The target is the bacterial endoribonuclease YbeY.

Target sequence: MGVSIVDEQDRHSFDRQYLTAAINQVLELLEVNDLLLEVTIVDDARISQLNAKCFGRERPTNVISFPQDLDHGLLGDVVISAETVARETVDQGYSIEESLLYYAIHAMLHLLKYEHVGVSQEIADEMYQKQDELFEQVLSLSL

Starting binder: RASDLEARIDSRYPTPSGVWVVVRLEAPAEDDGSLFSLGLSVFVPGEFETDEELLEAAFRQLAANGRSDDDR

Predicted structure:
């Protein structure tokens, strides 16, 4: 199966073919490459509208994720604000592709039931550690 | 804002245990002429008579299952 990426913003140009390949590598590393993942890239205005409509919070966020029943072959839907993720990674100097990938991995781990809120520090650290490991592994394959 | 996004059933795929639905969220055309469209997939247990019933159930399921990550 794999990832399908839809670009619904014009604030940042990015290499969609590269991002698709990178996210598919993450799916392989997580051993869920037989599932469908749908990723939609939006801007702050649209993710704020979605956040308000679904969760009552009218403000931007980096990602919104919607898990699915894995028995039906769908990992889930992920919505990423290109503006928020670029802003949140400015100190790291990530390219837009790297920013999108970093947060796509974060959302994918949530879809696989990793947590960092409302859990012990050990469980939260496990998620962040896994996110960083996957990010570094995929980037090393691109070098 | 929130009131600007309109939702409809884009497609439905019934199964013995429920309905796999694509919900389409769209914003009306704005001053700049752009049109926003977002499709979200959700599995909704049960059976439904109308698109309106299915849409309400699909949105409840999306909101209940979904996650907005506010970490920075």
């Amino acid at each position: 199966m794999g990832v399908s990426i839809v670009d619904e913003q014009d604030r940042h140009s990015f290499d969609r073919q590269y991002l698709t390949a990178a996210i598919n590598q993450v799916l392989e590393l997580l051993e869920v490459n037989d599932l469908l993942l749908e990723v939609t890239i939006v801007d702050d205005a649209r993710i704020s509208q979605l956040n308000a409509k679904c969760f009552g919070r009218e403000r931007p966020t980096n990602v919104i994720s919607f898990p699915q029943d894995l028995d039906h072959g769908l990992l889930g839907d992920v919505v990423i604000s290109a503006e928020t993720v670029a802003r949140e990674t400015v100190d790291q100097g990530y390219s837009i592709e790297e920013s999108l990938l970093y947060y796509a991995i974060h959302a994918m781990l949530h879809l696989l039931k990793y947590e960092h809120v409302g859990v012990s520090q050990e469980i939260a650290d496990e998620m962040y550690q896994k996110q960083d490991e996957l990010f570094e592994q995929v980037l090393s394959l691109s070098l | 804002r929130a009131s600007d996004l309109e939702a409809r059933i884009d497609s439905r795929y019934p199964t013995p245990s429920g309905v796999w639905v694509v919900v389409r969220l769209e914003a009306p055309a704005e001053d700049d002429g752009s049109l926003f469209s977002l499709g979200l997939s959700v599995f909704v247990p049960g059976e439904f008579e109308t698109d309106e019933e299915l849409l309400e159930a699909a949105f409840r399921q999306l909101a209940a299952n979904g996650r907005s990550d506010d970490d920075r």

All structures and binding outcomes here come from computational prediction, and none has been measured in an experiment.

The first variant is A2K, in the binder's N-terminal loop, where alanine only grazes the target's Q49. Predicted binding is stronger, and this becomes the current lead. The lysine makes no lasting contact with the target, so the contacts do not explain the gain.

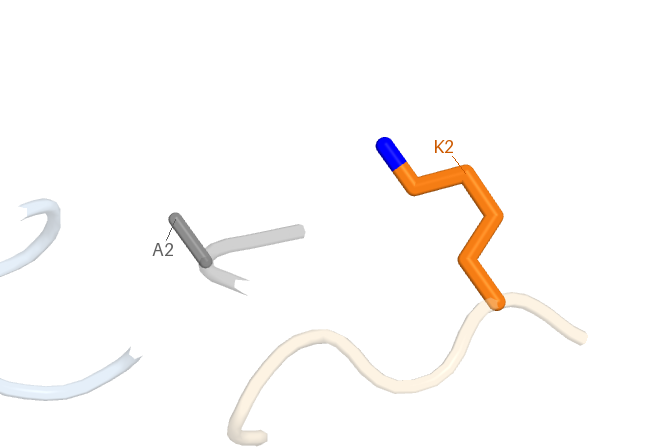
A2K with the old binder laid onto the new pose, in the colours used for all close-ups: old side chain gray, new one orange and target residues blue, though none is near enough to draw here. Throughout, dashed lines are the polar contacts of just the one model drawn; the discussion ignores those that don't recur across predictions.

D69V changes the binder's C-terminal loop. The aspartate hydrogen-bonds to the target's H106 and H110, while its backbone bonds to T61 and V63. The replacement is predicted to be harmless but brings no gain, so the lead stays. Valine keeps the backbone bonds and rests against the target's V63 and H106, and binder D70 gains a hydrogen bond to T61. These contacts may make up for the lost carboxylate.

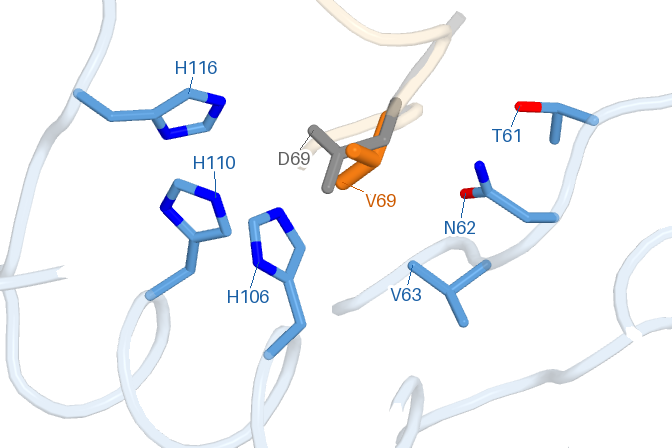
D69V with target residues T61, N62, V63, H106, H110 and H116.

A27L enlarges a residue in the binder's second strand that lightly brushes the target's R46. The variant underperforms in silico and is dropped. Leucine lies against the target's R46 and Q49, but a greasy side chain may be a poor partner for these polar residues.

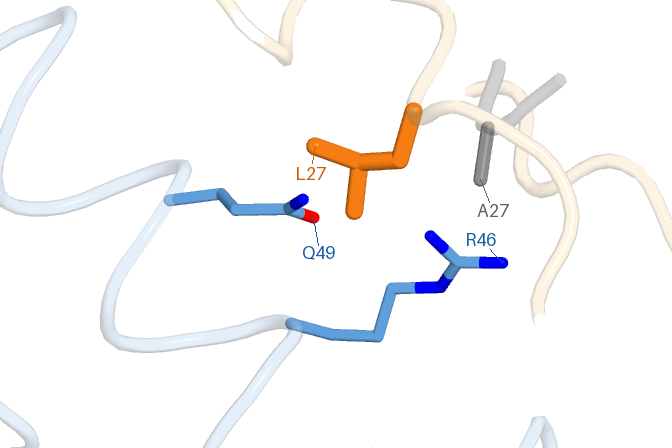
A27L beside the target's R46 and Q49.

F36L and L38A come together in the binder's third strand. F36 packs against the target's E8, V42 and R46, and L38 against T40, L50 and V79. The modelled interface deteriorates sharply. L36 offers only a backbone hydrogen bond to R46, and A38 hardly reaches T40 and R46. New contacts from binder S37 to the target's E8 and binder A63 to C54 do not compensate. Lost hydrophobic packing is the likely cause, though this variant cannot divide it between the replacements.

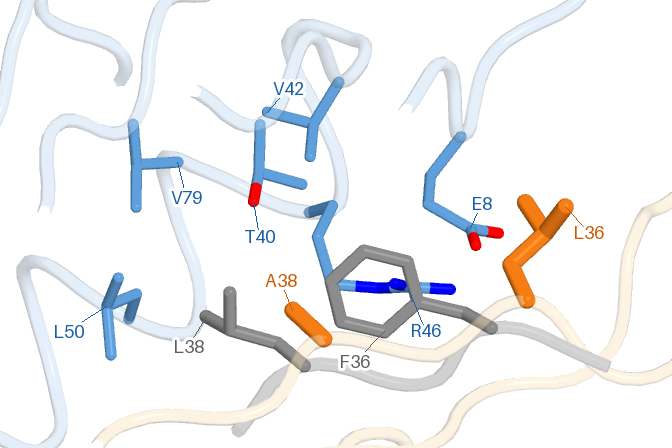
F36L and L38A with target residues E8, T40, V42, R46, L50 and V79.

The next variant combines L25D, A63V and R67S. Binder L25, in the second strand, rests on the target's K53, and A63, in the helix, skims C54 and F55. Binder R67, in the C-terminal loop, pairs backbones with the target's S65, packs against and hydrogen-bonds to H110, and forms a salt bridge with E115.

The result is far inferior by the score. D25 forms salt bridges with the target's R46 and K53, and V63 packs on C54, but S67 keeps only the backbone pairing. Binder F36 also loses its contact with the target's E8. Losing arginine's reach and charge is a plausible cause, although no replacement is isolated.

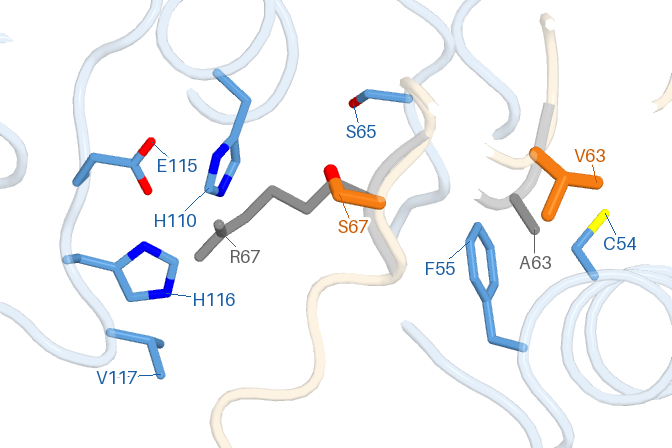
R67S and A63V with target residues C54, F55, S65, H110, E115, H116 and V117.

L25Y, L40F and L62V alter binder leucines that touch the target: L25 at K53, third-strand L40 at F66 and D77, and helical L62 at F66. Predicted binding is much weaker, and the binder cannot be placed with confidence. The new rings may crowd the interface, or valine may be too short, but there are no reliable contacts to judge by.

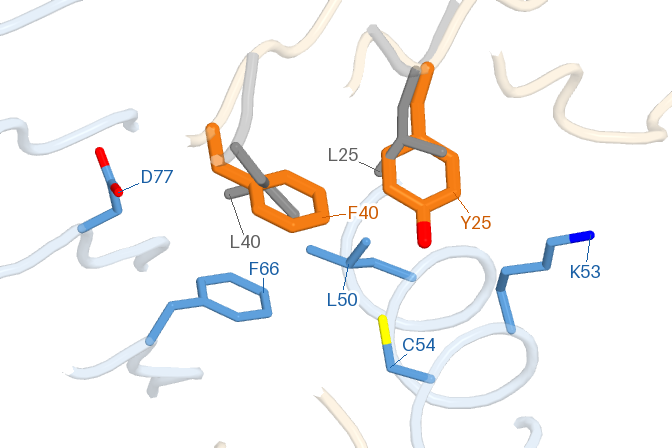
L40F and L25Y with target residues L50, K53, C54, F66 and D77.

R1S replaces the binder's first residue, which has no persistent contact with the target. The score is essentially unchanged, and the A2K design remains the current lead. Serine is equally uninvolved, suggesting that this end needs no arginine.

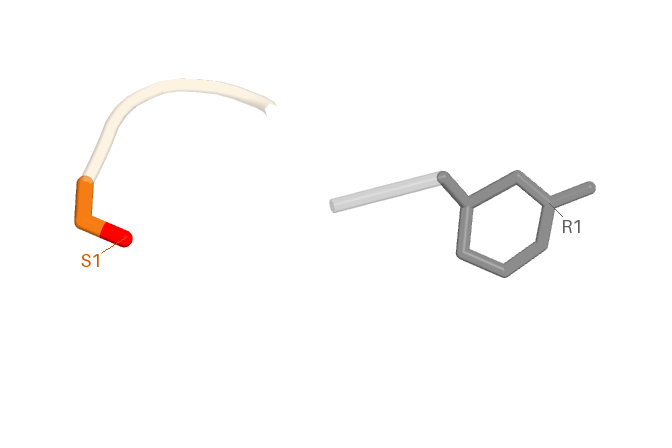
R1S with the old binder laid onto the new pose and no target residue close enough to draw.

L38Y is paired with G66P. Binder L38 sits against the target's T40, L50 and V79, while G66, just past the binder's helix, lightly touches F55, S65, F66 and P67. The pair is predicted to be very harmful. No trustworthy pose emerges, so any explanation is tentative: tyrosine may overfill the leucine's site, or proline may forbid a backbone shape that glycine allows.

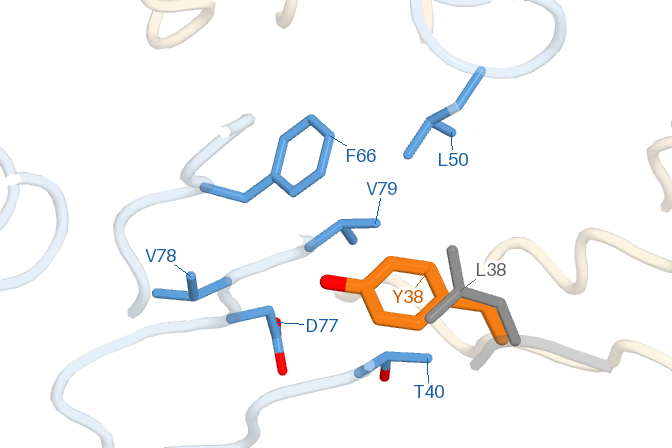
L38Y with target residues T40, L50, F66, D77, V78 and V79.

D71H changes a residue in the binder's tail that has no stable partner on the target. It performs on a par with the current lead in silico and is not kept. Histidine packs against the target's H116 and V117, and binder D69 gains a hydrogen bond to H116. Such contacts at a chain end may be too exposed to add much.

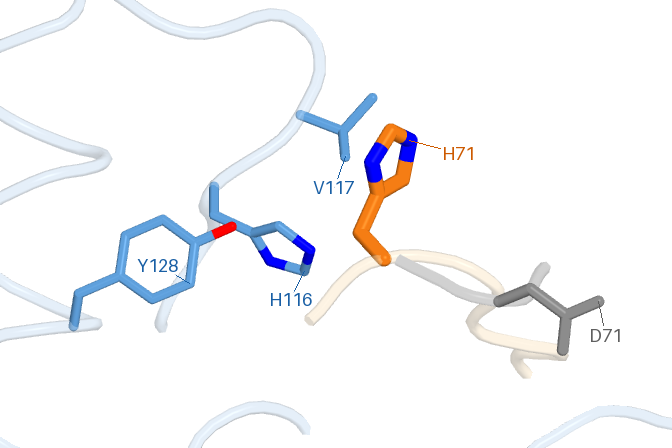
D71H with the old binder laid onto the new pose, showing target residues H116, V117 and Y128.

L40Y, R67H and D69E are made together. Binder L40 lies on the target's F66 and D77, R67 engages S65, H110 and E115, and D69 contacts T61, V63, H106 and H110. The modelled interface deteriorates.

Y40 keeps the leucine's partners, but binder L38 loses its packing against the target's L50 and V79. H67 still touches S65 and H110 without the E115 salt bridge. E69 keeps its bonds to V63 and H106, and trades T61 and H110 for N62 and H116. Either the disturbed strand packing or the missing salt bridge could account for the decline.

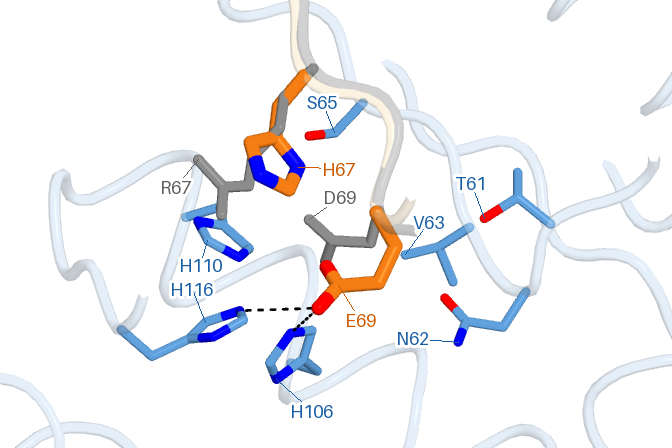
D69E and R67H with target residues T61, N62, V63, S65, H106, H110 and H116.

A7P and T15D both fall in the binder's first strand, where A7 just reaches the target's K53 and T15 has no regular contact. Predicted binding holds level, and neither is carried forward. P7 packs on K53 and D15 grazes the target's H72, additions that seem too peripheral to matter.

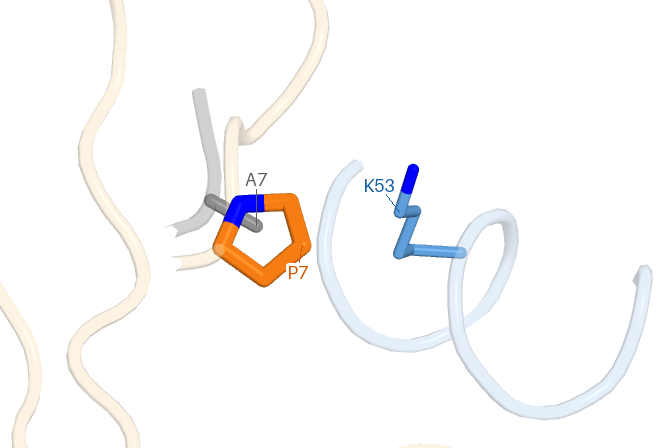
A7P beside the target's K53.

Another variant brings together R1S, K2A and S41N. Binder R1 and K2 have no sustained target contacts, and S41, in the third strand, makes a backbone hydrogen bond to the target's Q68. It outperforms the current lead in silico and takes its place.

S1 remains free, and the restored A2 again grazes the target's Q49. N41 keeps the Q68 bond and adds hydrogen bonds to the target's E38 and D77, while binder W20 gains packing against H72. Asparagine's amide can donate hydrogen bonds to acidic groups, which makes S41N the likeliest contributor, particularly as R1S alone was neutral. It is not tested separately, however.

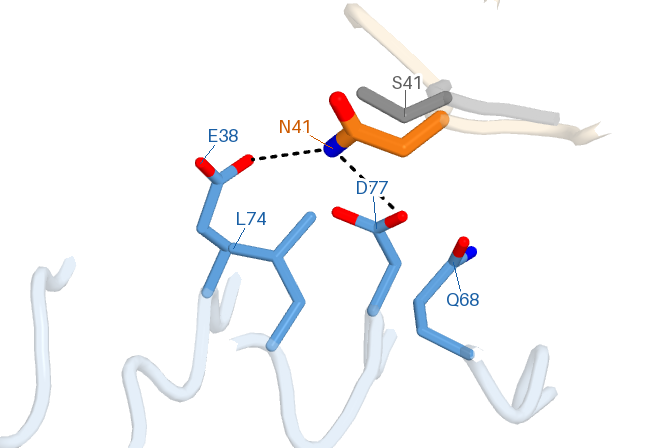
S41N with target residues E38, Q68, L74 and D77.

F36L is now tried alone, removing the binder's ring from the target's E8, V42 and R46. Predicted binding is far weaker. Leucine packs only against R46, so it appears to fit this surface poorly. This replacement could therefore explain at least part of the earlier loss with F36L and L38A.

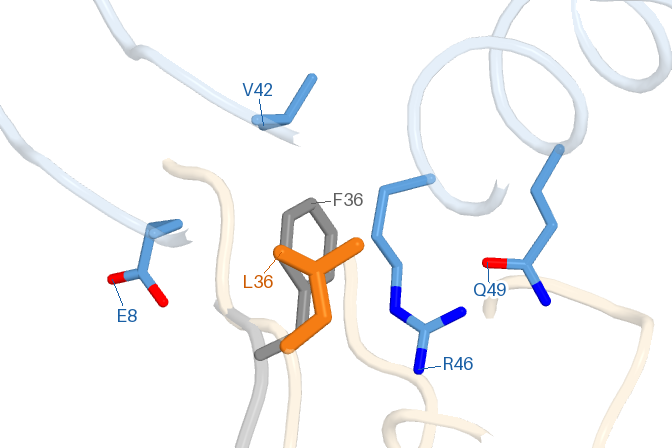
F36L with target residues E8, V42, R46 and Q49.

L40V shortens the binder side chain that packs against the target's F66 and D77. The variant is inferior by the score. Valine still touches F66 but not D77, and neighbouring binder N41 loses its side-chain hydrogen bonds to the target's E38 and D77. Leucine may help seat the strand so that those bonds can form.

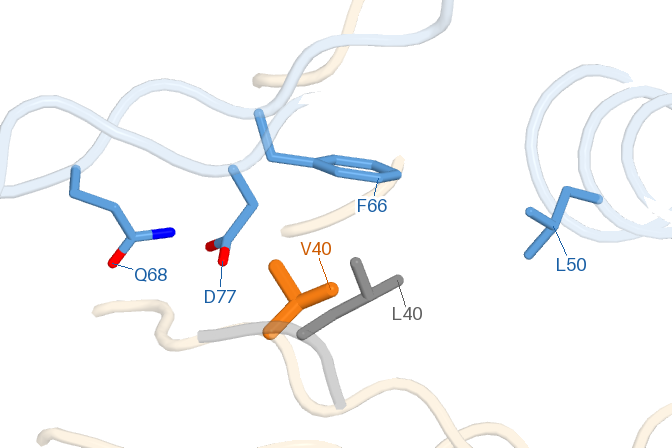
L40V with target residues L50, F66, Q68 and D77.

L38E puts a carboxylate where the binder's leucine meets the target's T40, L50 and V79. It underperforms badly in silico. Glutamate hydrogen-bonds to T40 but gives up the hydrophobic packing and sits near the target's D77, also negative. Binder N41 again loses its side-chain bonds. Charge repulsion and a polar group in a largely nonpolar site probably both contribute.

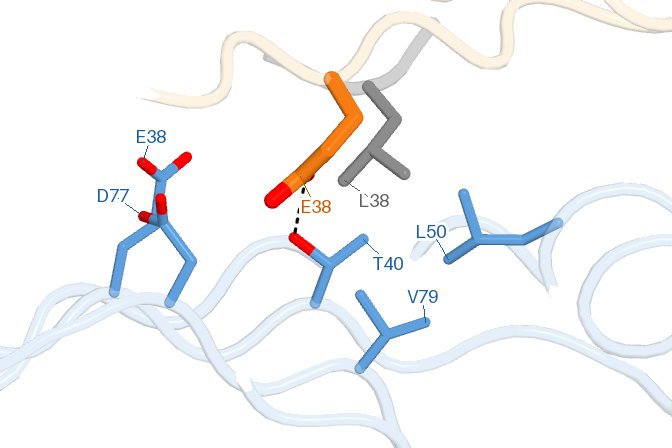
Binder replacement L38E with the target's E38, T40, L50, D77 and V79.

The following variant carries L35Y, F59W and L62Y. Binder L35, in a loop, brushes the target's E8. In the binder's helix, F59 packs against the target's K53 and C54, and L62 against F66. The combination is predicted to be severely harmful.

Y35 makes only glancing contacts, and W59 keeps the same partners. Y62 adds packing on the target's Q68 and a hydrogen bond to D77, while binder L40 loses both F66 and D77. The tyrosine may be displacing L40, though the other replacements could share responsibility.

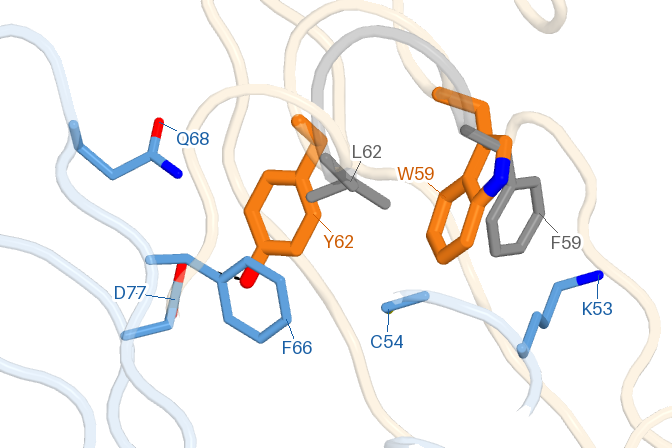
L62Y and F59W with target residues K53, C54, F66, Q68 and D77.

S34R and N65I are introduced together. Binder S34 is a loop residue without a steady target contact, and N65, at the end of the helix, only skims the target's P67. The modelled interface improves, and the variant becomes the current lead. I65 packs against P67, R34 stays unengaged, and binder S3 gains a backbone hydrogen bond to the target's R46. A nonpolar side chain on the proline ring is the most direct explanation, but an indirect effect of R34 cannot be excluded.

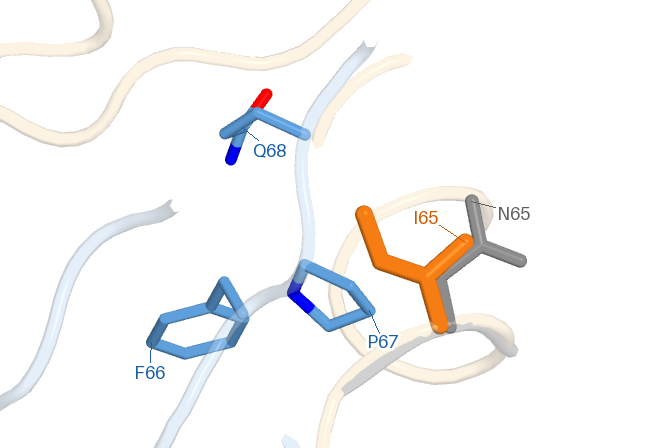
N65I with target residues F66, P67 and Q68.

F36V returns to the binder phenylalanine that covers the target's E8, V42 and R46. The score is about the same, and the lead is retained. Valine packs only on R46, as leucine did, and binder L38 and L40 lose the target's V79 and D77, respectively. Binder P28 gains a backbone hydrogen bond to R46. The contacts do not explain why valine is tolerated when leucine was so costly. Valine's preference for strands or the changed lead may play a part, but the ring is evidently not always required.

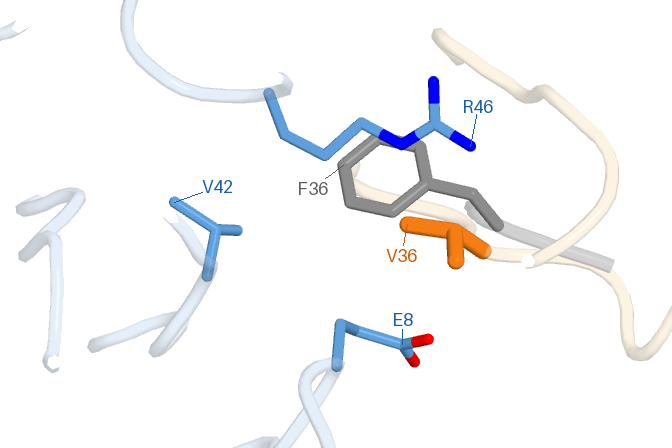
F36V with target residues E8, V42 and R46.

The best design overall is the lead obtained with S34R and N65I, which also carries R1S and S41N. It is far superior to the start by the score, and its interface is predicted with confidence.

Final binder: SASDLEARIDSRYPTPSGVWVVVRLEAPAEDDGRLFSLGLNVFVPGEFETDEELLEAAFRQLAAIGRSDDDR

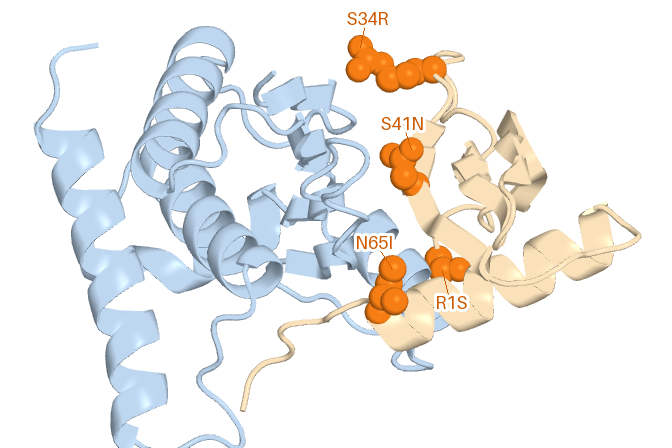
The whole final complex, with the target pale blue, the binder pale orange and side chains that differ from the start as orange spheres.

The predictions favor a binder whose third strand presents well-fitted hydrophobic side chains: leucine at 38 for the target's T40, L50 and V79, and leucine at 40 for F66 and D77. Position 36, facing the target's R46, accepts phenylalanine or, in the best design, valine. Asparagine at 41 for the target's E38 and D77 and isoleucine at 65 for P67 are also favored, though each arrived with other replacements.

On less direct evidence, they favor keeping binder L25 and F59 against the target's K53, L62 against F66, and R67 reaching H110 and E115. Binder position 69 holds the target's T61 and V63 through its backbone and takes aspartate or valine, while positions 1 and 71 tolerate the changes tried.

The replacements to avoid, by these predictions, are an acid at binder position 38, valine at 40, and leucine at 27 or 36. Larger aromatics at 38, 40 and 62 appear only in combinations that score worse, so they call for caution too.